Engineer: The target is an archaeal protein containing a polymerase nucleotidyl transferase domain. Its site spans helices, a strand and loops, mixing aromatic and charged side chains.

The target sequence is: MSLDYFKEEWERRINMLKNARQYLKVIKRVCVNEISAECKVILFGSVARGNYRLDSDVDVLVIVPNIKDEWDRSKISVKLHKAINAWDPFEIHVITPEEYKNWYSKFIDIWEEIT

The starting 92-residue minibinder is: NRERLGRLLRASDLPPSDAFILLPYYKYRRALKQLGLESREAAIEIADGDEERREVARELFEKIRRAKRQIDRMPRRQRRKARRILREIDRQ

Modelled complex:
């Protein structure tokens, strides 16, 4: 593995962290148009706080009503990753409104809704 | 179930941010079990010839890898607590 390979991967990662909101707008559009009109996309974590590091993830909640099972949840996650053509550094959490209210909202301090 | 995980996390005295890392790990392990993809080898075998299944399997294993990497980055005290909880989750 060459130093040039590590440099290119970190530069790609930095670029995605810096431009995270552009990618999340694509996720919002695809989710609303192809999954649920009620889809909400929330950026949280270090990117939302503005203090991310090079090894940070882009933490995203995608709130979708009526997830039938874990297969359905996983297919939605894959679809959204494909829509932005990126896996790393995005951590997409596909959840229901009930899961947000009862669990996730208790762990989130600073967040931004993507419109 | 989610209630049992909640009790384990509260008893562990882990900070909420660390609990947030363990919740995805539990969910992804349960998803793999429900889909019959409990091992990497089984997931590859079942997903062969079906692009959608292969992509879902890749997704689930990648998310588990990321959760484990985040656990490896924890301070030693928190990391030991998290690994105890993971062992309990894996036994279920």
């Amino acid at each position: 593995m060459s130093l040039d390979y590590f440099k290119e991967e970190w530069e790609r990662r930095i670029n995605m962290l810096k431009n995270a909101r552009q990618y999340l707008k694509v996720i919002k559009r695809v989710c609303v148009n192809e999954i649920s009109a009620e889809c909400k996309v929330i950026l949280f974590g270090s990117v939302a706080r503005g203090n991310y590091r090079l090894d940070s993830d882009v933490d995203v909640l995608v709130i979708v009503p009526n997830i039938k099972d874990e297969w359905d949840r996983s297919k939605i996650s894959v679809k959204l990753h494909k829509a932005i053509n990126a896996w790393d550094p995005f951590e997409i959490h596909v959840i229901t409104p009930e899961e947000y209210k009862n669990w996730y909202s208790k762990f989130i301090d600073i967040w931004e809704e993507i419109t | 179930n989610r209630e049992r995980l909640g009790r384990l996390l509260r008893a562990s005295d882990l900070p909420p941010s660390d609990a947030f890392i363990l919740l995805p790990y539990y969910k992804y392990r349960r998803a793999l079990k429900q889909l019959g993809l409990e091992s990497r080898e089984a997931a590859i075998e079942i997903a062969d010839g079906d692009e959608e299944r292969r992509e879902v399997a890749r997704e689930l294993f990648e998310k588990i890898r990321r959760a484990k990497r985040q656990i490896d980055r924890m301070p030693r005290r928190q990391r030991r607590k998290a690994r105890r909880i993971l062992r309990e989750i894996d036994r279920q």

Analyst: All structures and outcomes here come from computation, with none measured by experiment. At the start, the binder meets the site through helices 1, 2 and 4.

Engineer: The first round makes the binder mutations E55Y and R73S. What happens?

Analyst: The variant is predicted to bind worse than the start. Binder Glu55 originally forms a salt bridge with target Lys82, and binder Arg73 with target Asp55. Neutral replacements cannot keep those charge pairs, a plausible cause, though the variant cannot be placed reliably.

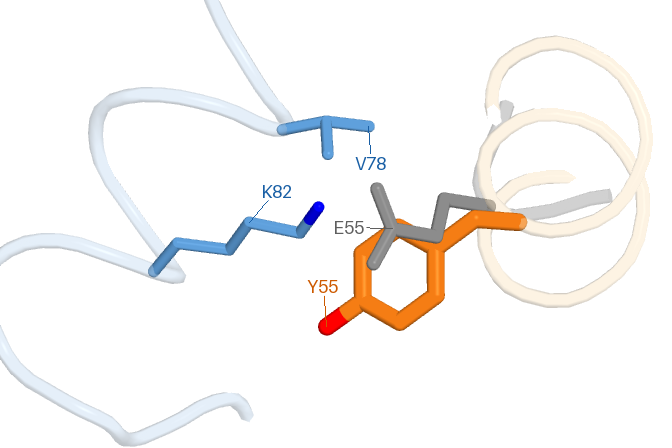
E55Y is shown near target Val78 and Lys82, with the old side chain gray, the new one orange and target residues blue. In every panel, a dashed line is a polar contact in that particular model; the text counts only contacts that most of the models share.

Engineer: What about P16E with R69M?

Analyst: This pair is also predicted to bind worse than the start. Binder Pro16 rests on target Phe107, while binder Arg69 only grazes target Asp88. Glutamate may suit that aromatic neighbor poorly, but the new contacts are too uncertain to tell.

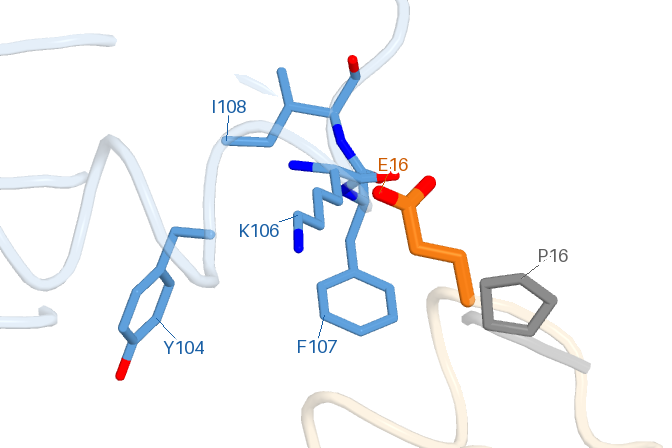
P16E is overlaid on the earlier design's pose, beside target Tyr104, Lys106, Phe107 and Ile108.

Engineer: And E55N with R66Q?

Analyst: Predicted binding is far worse, so the start remains the running best. Binder Glu55 pairs with target Lys82, and binder Arg66 pairs with target Glu91 while hydrogen bonding to the Phe90 backbone. No dependable arrangement emerges for the variant, but neither amide can form a salt bridge.

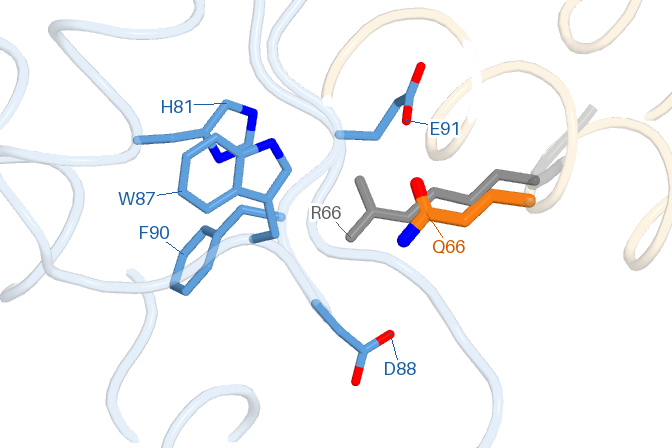
R66Q is shown with target Trp87, Asp88, Phe90 and Glu91.

Engineer: How do R2K and L23I fare?

Analyst: The design is predicted to bind about the same, and neither is kept. Binder Lys2 still lies against target Trp103, losing both a salt bridge to target Glu99 and a repulsion from target Arg73, which may offset each other. Binder Ile23 touches target Tyr104 as leucine does.

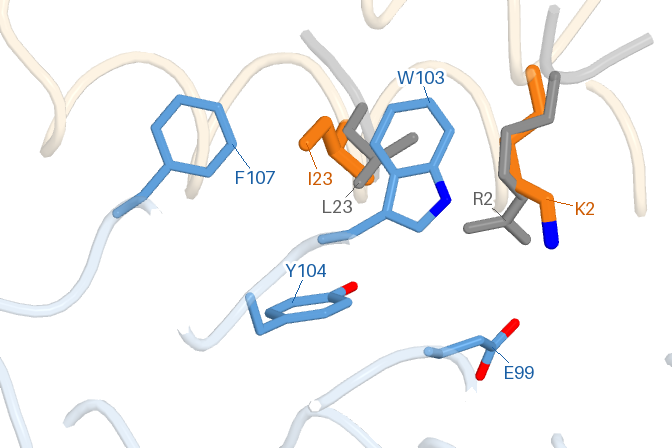
R2K and L23I appear with target Glu99, Trp103, Tyr104 and Phe107.

Engineer: What comes of E52Q and E55D in helix 4?

Analyst: Expected binding hardly changes, so the start stays. Binder Gln52 retains the contact with target Lys75 and adds Trp71. The shorter binder Asp55 stops packing against target Lys82 but preserves their salt bridge, suggesting that charge matters more than length here.

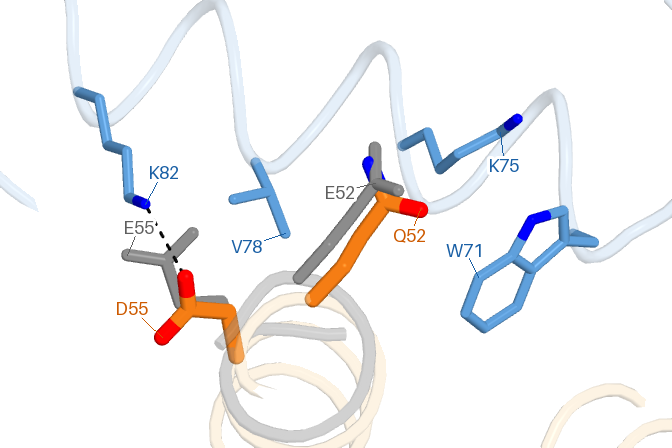
E55D and E52Q are shown beside target Trp71, Lys75, Val78 and Lys82.

Engineer: This round combines A19Q and R66Y. What is the result?

Analyst: It is predicted to bind far worse than the start. The small binder Ala19 sits against target Phe107, where glutamine might crowd, and tyrosine cannot reproduce binder Arg66's salt bridge to target Glu91. Either could matter, and there is no trustworthy model of the new interface.

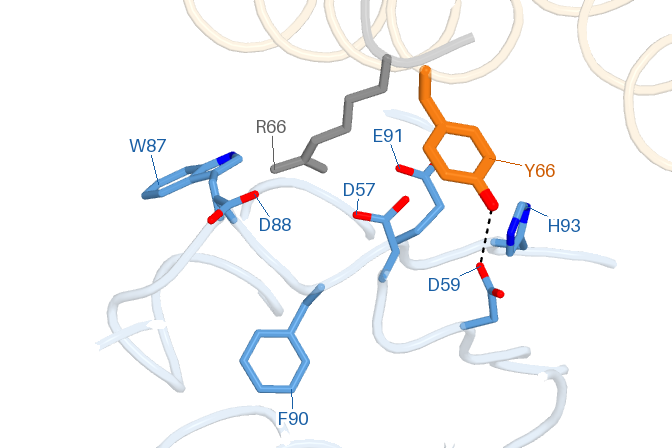
R66Y is drawn with target Asp57, Asp88, Phe90 and Glu91.

Engineer: What do E59L and R73K do?

Analyst: Together they are predicted to bind better, giving a new running best. Binder Glu59 hydrogen bonds to target Ser77 but lies against the nonpolar Val78 and Trp87. Leucine gives up that bond and packs against all three, plus target Ser74, probably sparing the cost of burying a charge. Binder Lys73 keeps the salt bridge to target Asp55 without arginine's backbone hydrogen bond. Their separate contributions are unknown.

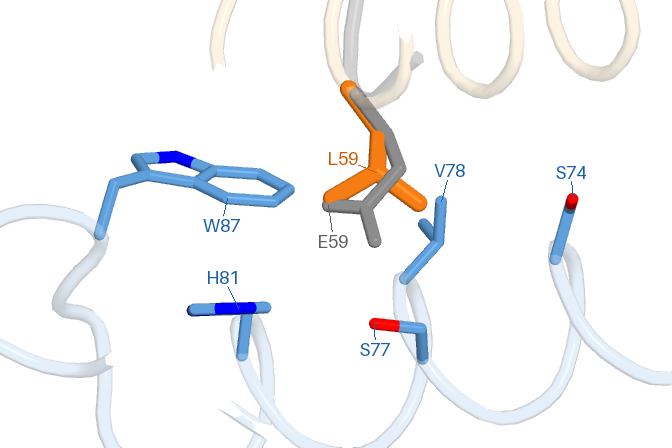
E59L is shown among target Ser74, Ser77, Val78, His81 and Trp87.

Engineer: On that design, what about R2M and F20M?

Analyst: Predicted binding is better, and both carry forward. Binder Met2 only brushes target Trp103, shedding the bridge to target Glu99 and the repulsion from target Arg73. Binder Met20 keeps phenylalanine's contacts with target Phe44, Tyr104 and Phe107, though not Ile108. Elsewhere, binder Glu3 and Leu9 now reach target Trp103 and Phe107, respectively, so the pair may let helix 1 settle against these rings.

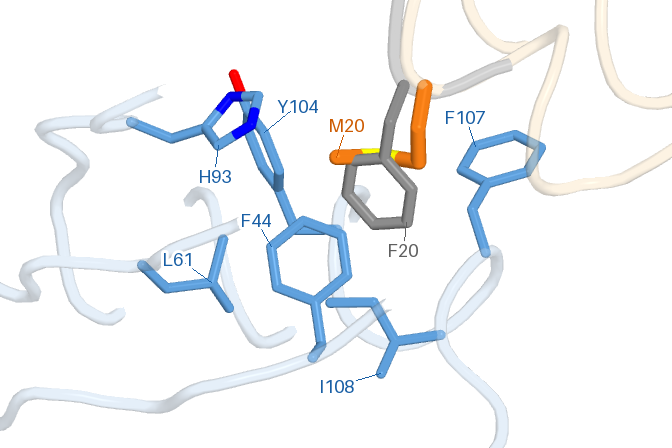
F20M appears with target Phe44, Tyr104, Phe107 and Ile108.

Engineer: How does M20L with R66Y compare?

Analyst: That variant is predicted to bind far worse than the running best. Binder Leu20 touches the same three target rings as methionine. Binder Tyr66 hydrogen bonds to target Asp57, but loses arginine's salt bridge there and its bonds to the target's Pro89 and Phe90 backbone. Binder Gln70 also loses its bond to Asp57. Position 66 looks the likelier cause.

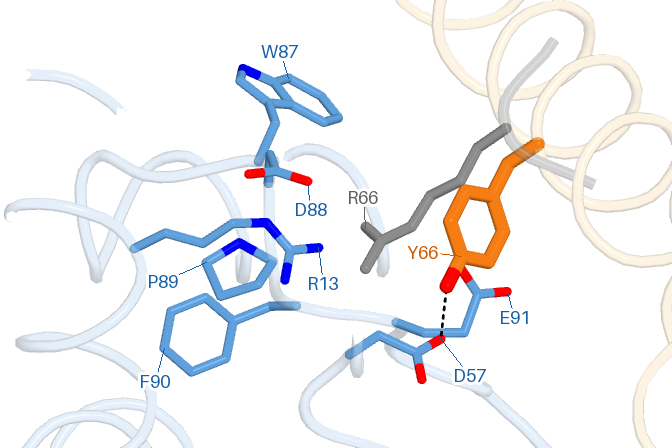
R66Y is shown near target Arg13, Asp57, Pro89 and Phe90.

Engineer: What happens with E3D and L35Y?

Analyst: Modelled binding is worse, and both are dropped. Binder Asp3 loses glutamate's contact with target Trp103, while binder Tyr35 stays on target Trp71 as leucine does. Hydrogen bonds from binder Lys27 to target Tyr104 and binder Lys63 to target His81 disappear, perhaps reflecting a shift across the interface.

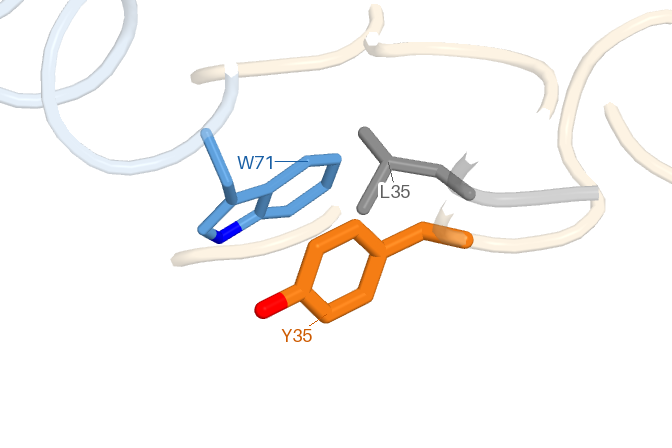
L35Y is drawn beside target Trp71.

Engineer: And M20L paired with L23I?

Analyst: These are predicted to bind about as well as the running best, which stays. Binder Leu20 keeps methionine's aromatic partners, and binder Ile23 adds target Phe107 to Tyr104, while binder Leu9 loses Phe107. Both positions seem to tolerate similar hydrophobic side chains, which further implicates R66Y in its earlier pairing with M20L.

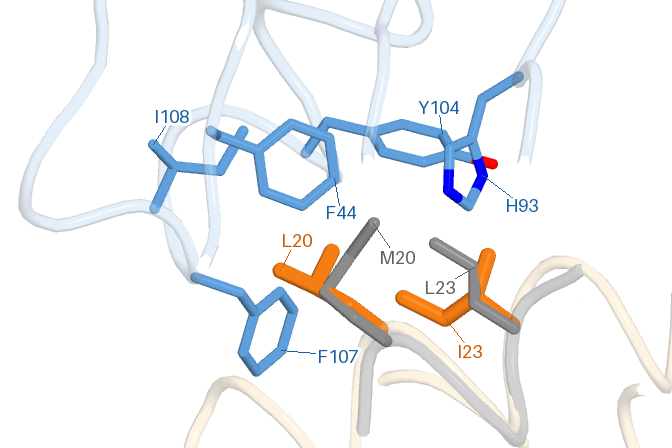
M20L and L23I appear with target Phe44, Tyr104 and Phe107.

Engineer: What follows from R10E and I89V?

Analyst: The design is predicted to bind better and becomes the running best. Binder Arg10 sits close to target Lys106, positive against positive. Glutamate turns that repulsion into a salt bridge and still packs against target Lys106 and Phe107. Binder position 89 has no consistent target contact before or after, so the charge reversal is the more plausible explanation, though it is not isolated.

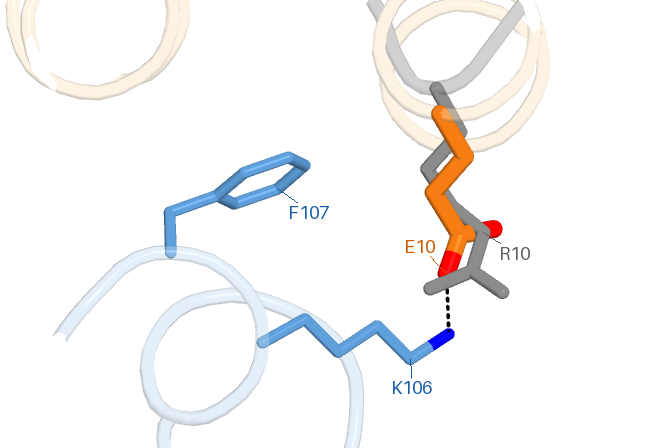
R10E is shown with target Lys106 and Phe107.

Engineer: How about E3D with Q70N?

Analyst: Binding is predicted to be better, so both are kept. Binder Glu3 hardly reaches target Trp103 in the running best, whereas Asp3 hydrogen bonds to it. Binder Asn70 preserves glutamine's bond to target Asp57. Shorter side chains may cost less flexibility to hold in place, but E3D makes no such bond alongside L35Y, so any benefit seems to depend on context.

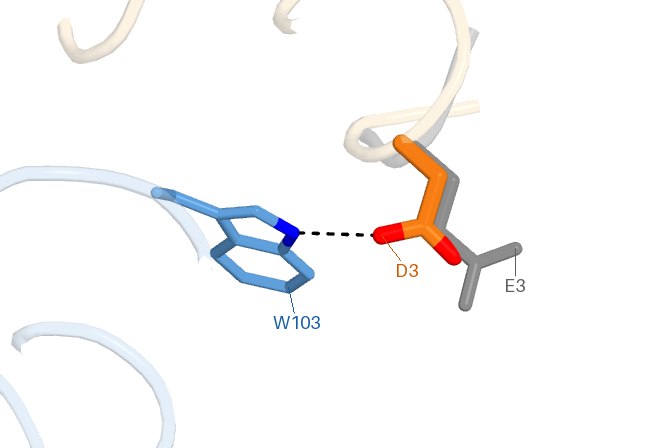
E3D is drawn next to target Trp103.

Engineer: What is the outcome for A31G and R66Y?

Analyst: The pair is predicted to bind worse and is set aside. Binder Gly31 nearly loses alanine's contact with target Glu70. In the running best, binder Arg66 bridges target Asp57, Asp88 and Glu91, while tyrosine only packs against and hydrogen bonds to Asp57. That acidic cluster appears to favor a positive charge despite the nearby target Arg13. Binder Lys73 also loses its bridge to target Asp55.

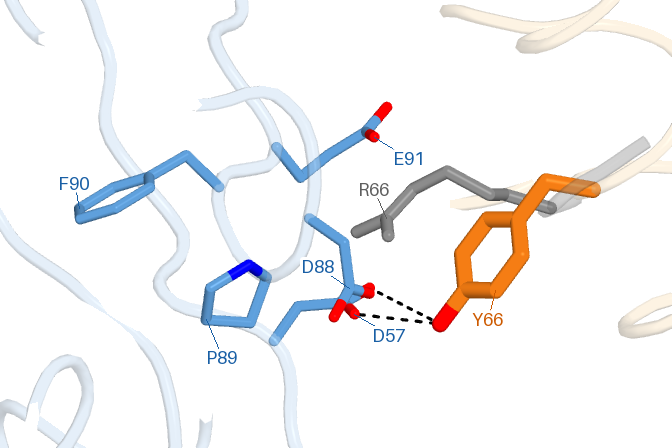
R66Y appears with target Asp57, Asp88 and Glu91.

Engineer: And M20T with V56H?

Analyst: Far worse binding is predicted, leaving the running best unchanged. Binder Thr20 retains target Phe44 and Phe107 but loses Tyr104, and may be too short and polar for this pocket. Binder His56 keeps valine's contacts with target Trp71 and Ser74 and adds a hydrogen bond to Ser74, yet its bulk may fit poorly. The contacts alone do not explain so large a drop.

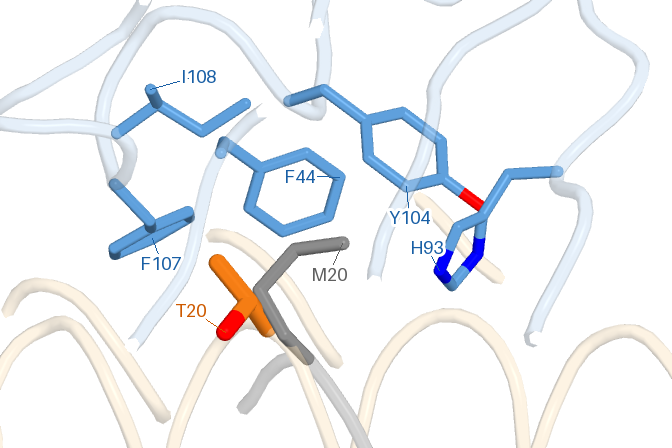
M20T is shown among target Phe44, His93, Tyr104 and Phe107.

Engineer: What do G6V, P16R, K27H and A31Q do together?

Analyst: The variant is predicted to bind better, and all four are kept. Where glycine only skims target Phe107, binder Val6 packs against Trp103, Lys106 and Phe107. Binder Arg16 keeps target Phe107 and adds Asp109. Binder His27 gives up lysine's bridge to target Glu99 but escapes repulsion from target Arg73, packing against Trp103 and Tyr104 while retaining the Tyr104 hydrogen bond. Binder position 31 switches from target Glu70 to Arg73. Fuller coverage of the rings and less repulsion probably help, but no single mutation can take the credit.

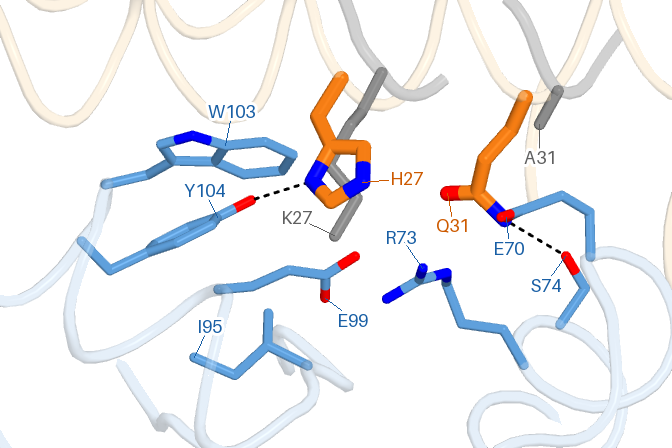
K27H and A31Q are drawn with target Glu70, Arg73, Glu99, Trp103 and Tyr104.

Engineer: Which design is best overall?

Analyst: This last one, which has a confidently modelled interface and is predicted to bind far better than the start. It carries R2M, E3D, G6V, R10E, P16R, F20M, K27H, A31Q, E59L, Q70N, R73K and I89V.

Its sequence is: NMDRLVRLLEASDLPRSDAMILLPYYHYRRQLKQLGLESREAAIEIADGDEERREVARLLFEKIRRAKRNIDKMPRRQRRKARRILREVDRQ

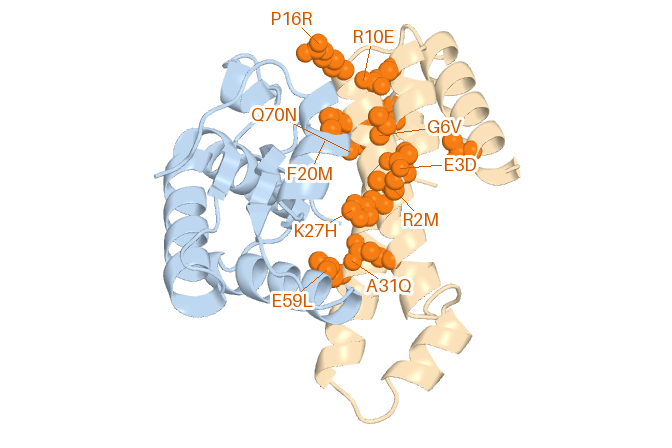
The whole final complex shows the target in pale blue and the binder in pale orange, with side chains that differ from the start as orange spheres.

Engineer: What does this target want from a binder?

Analyst: The predictions favor nonpolar coverage of two regions. Binder Val6, Leu9, Ala19, Met20 and Leu23, joined by His27, cover the target's aromatic patch of Phe44, Trp103, Tyr104 and Phe107. Binder Leu35 and Val56 meet target Trp71, with binder Leu59 further along on target Val78 and Trp87.

Around those regions, they favor complementary charges: acids at binder positions 10 and 55 for target Lys106 and Lys82, bases at binder 63 and 73 for target Glu91 and Asp55, and binder Arg66 for the acidic cluster. Short polar side chains at binder 3 and 70 supply hydrogen bonds to target Trp103 and Asp57.

Every variant replacing binder Arg66 is predicted to bind worse, as is each that neutralizes binder 55 and the one pairing binder Thr20 with His56. Since mutations always come in groups, these preferences are inferences. On that basis, the predictions favor keeping those charges, keeping binder 20 sizable and hydrophobic, and avoiding positive side chains beside target Arg73 and Lys106.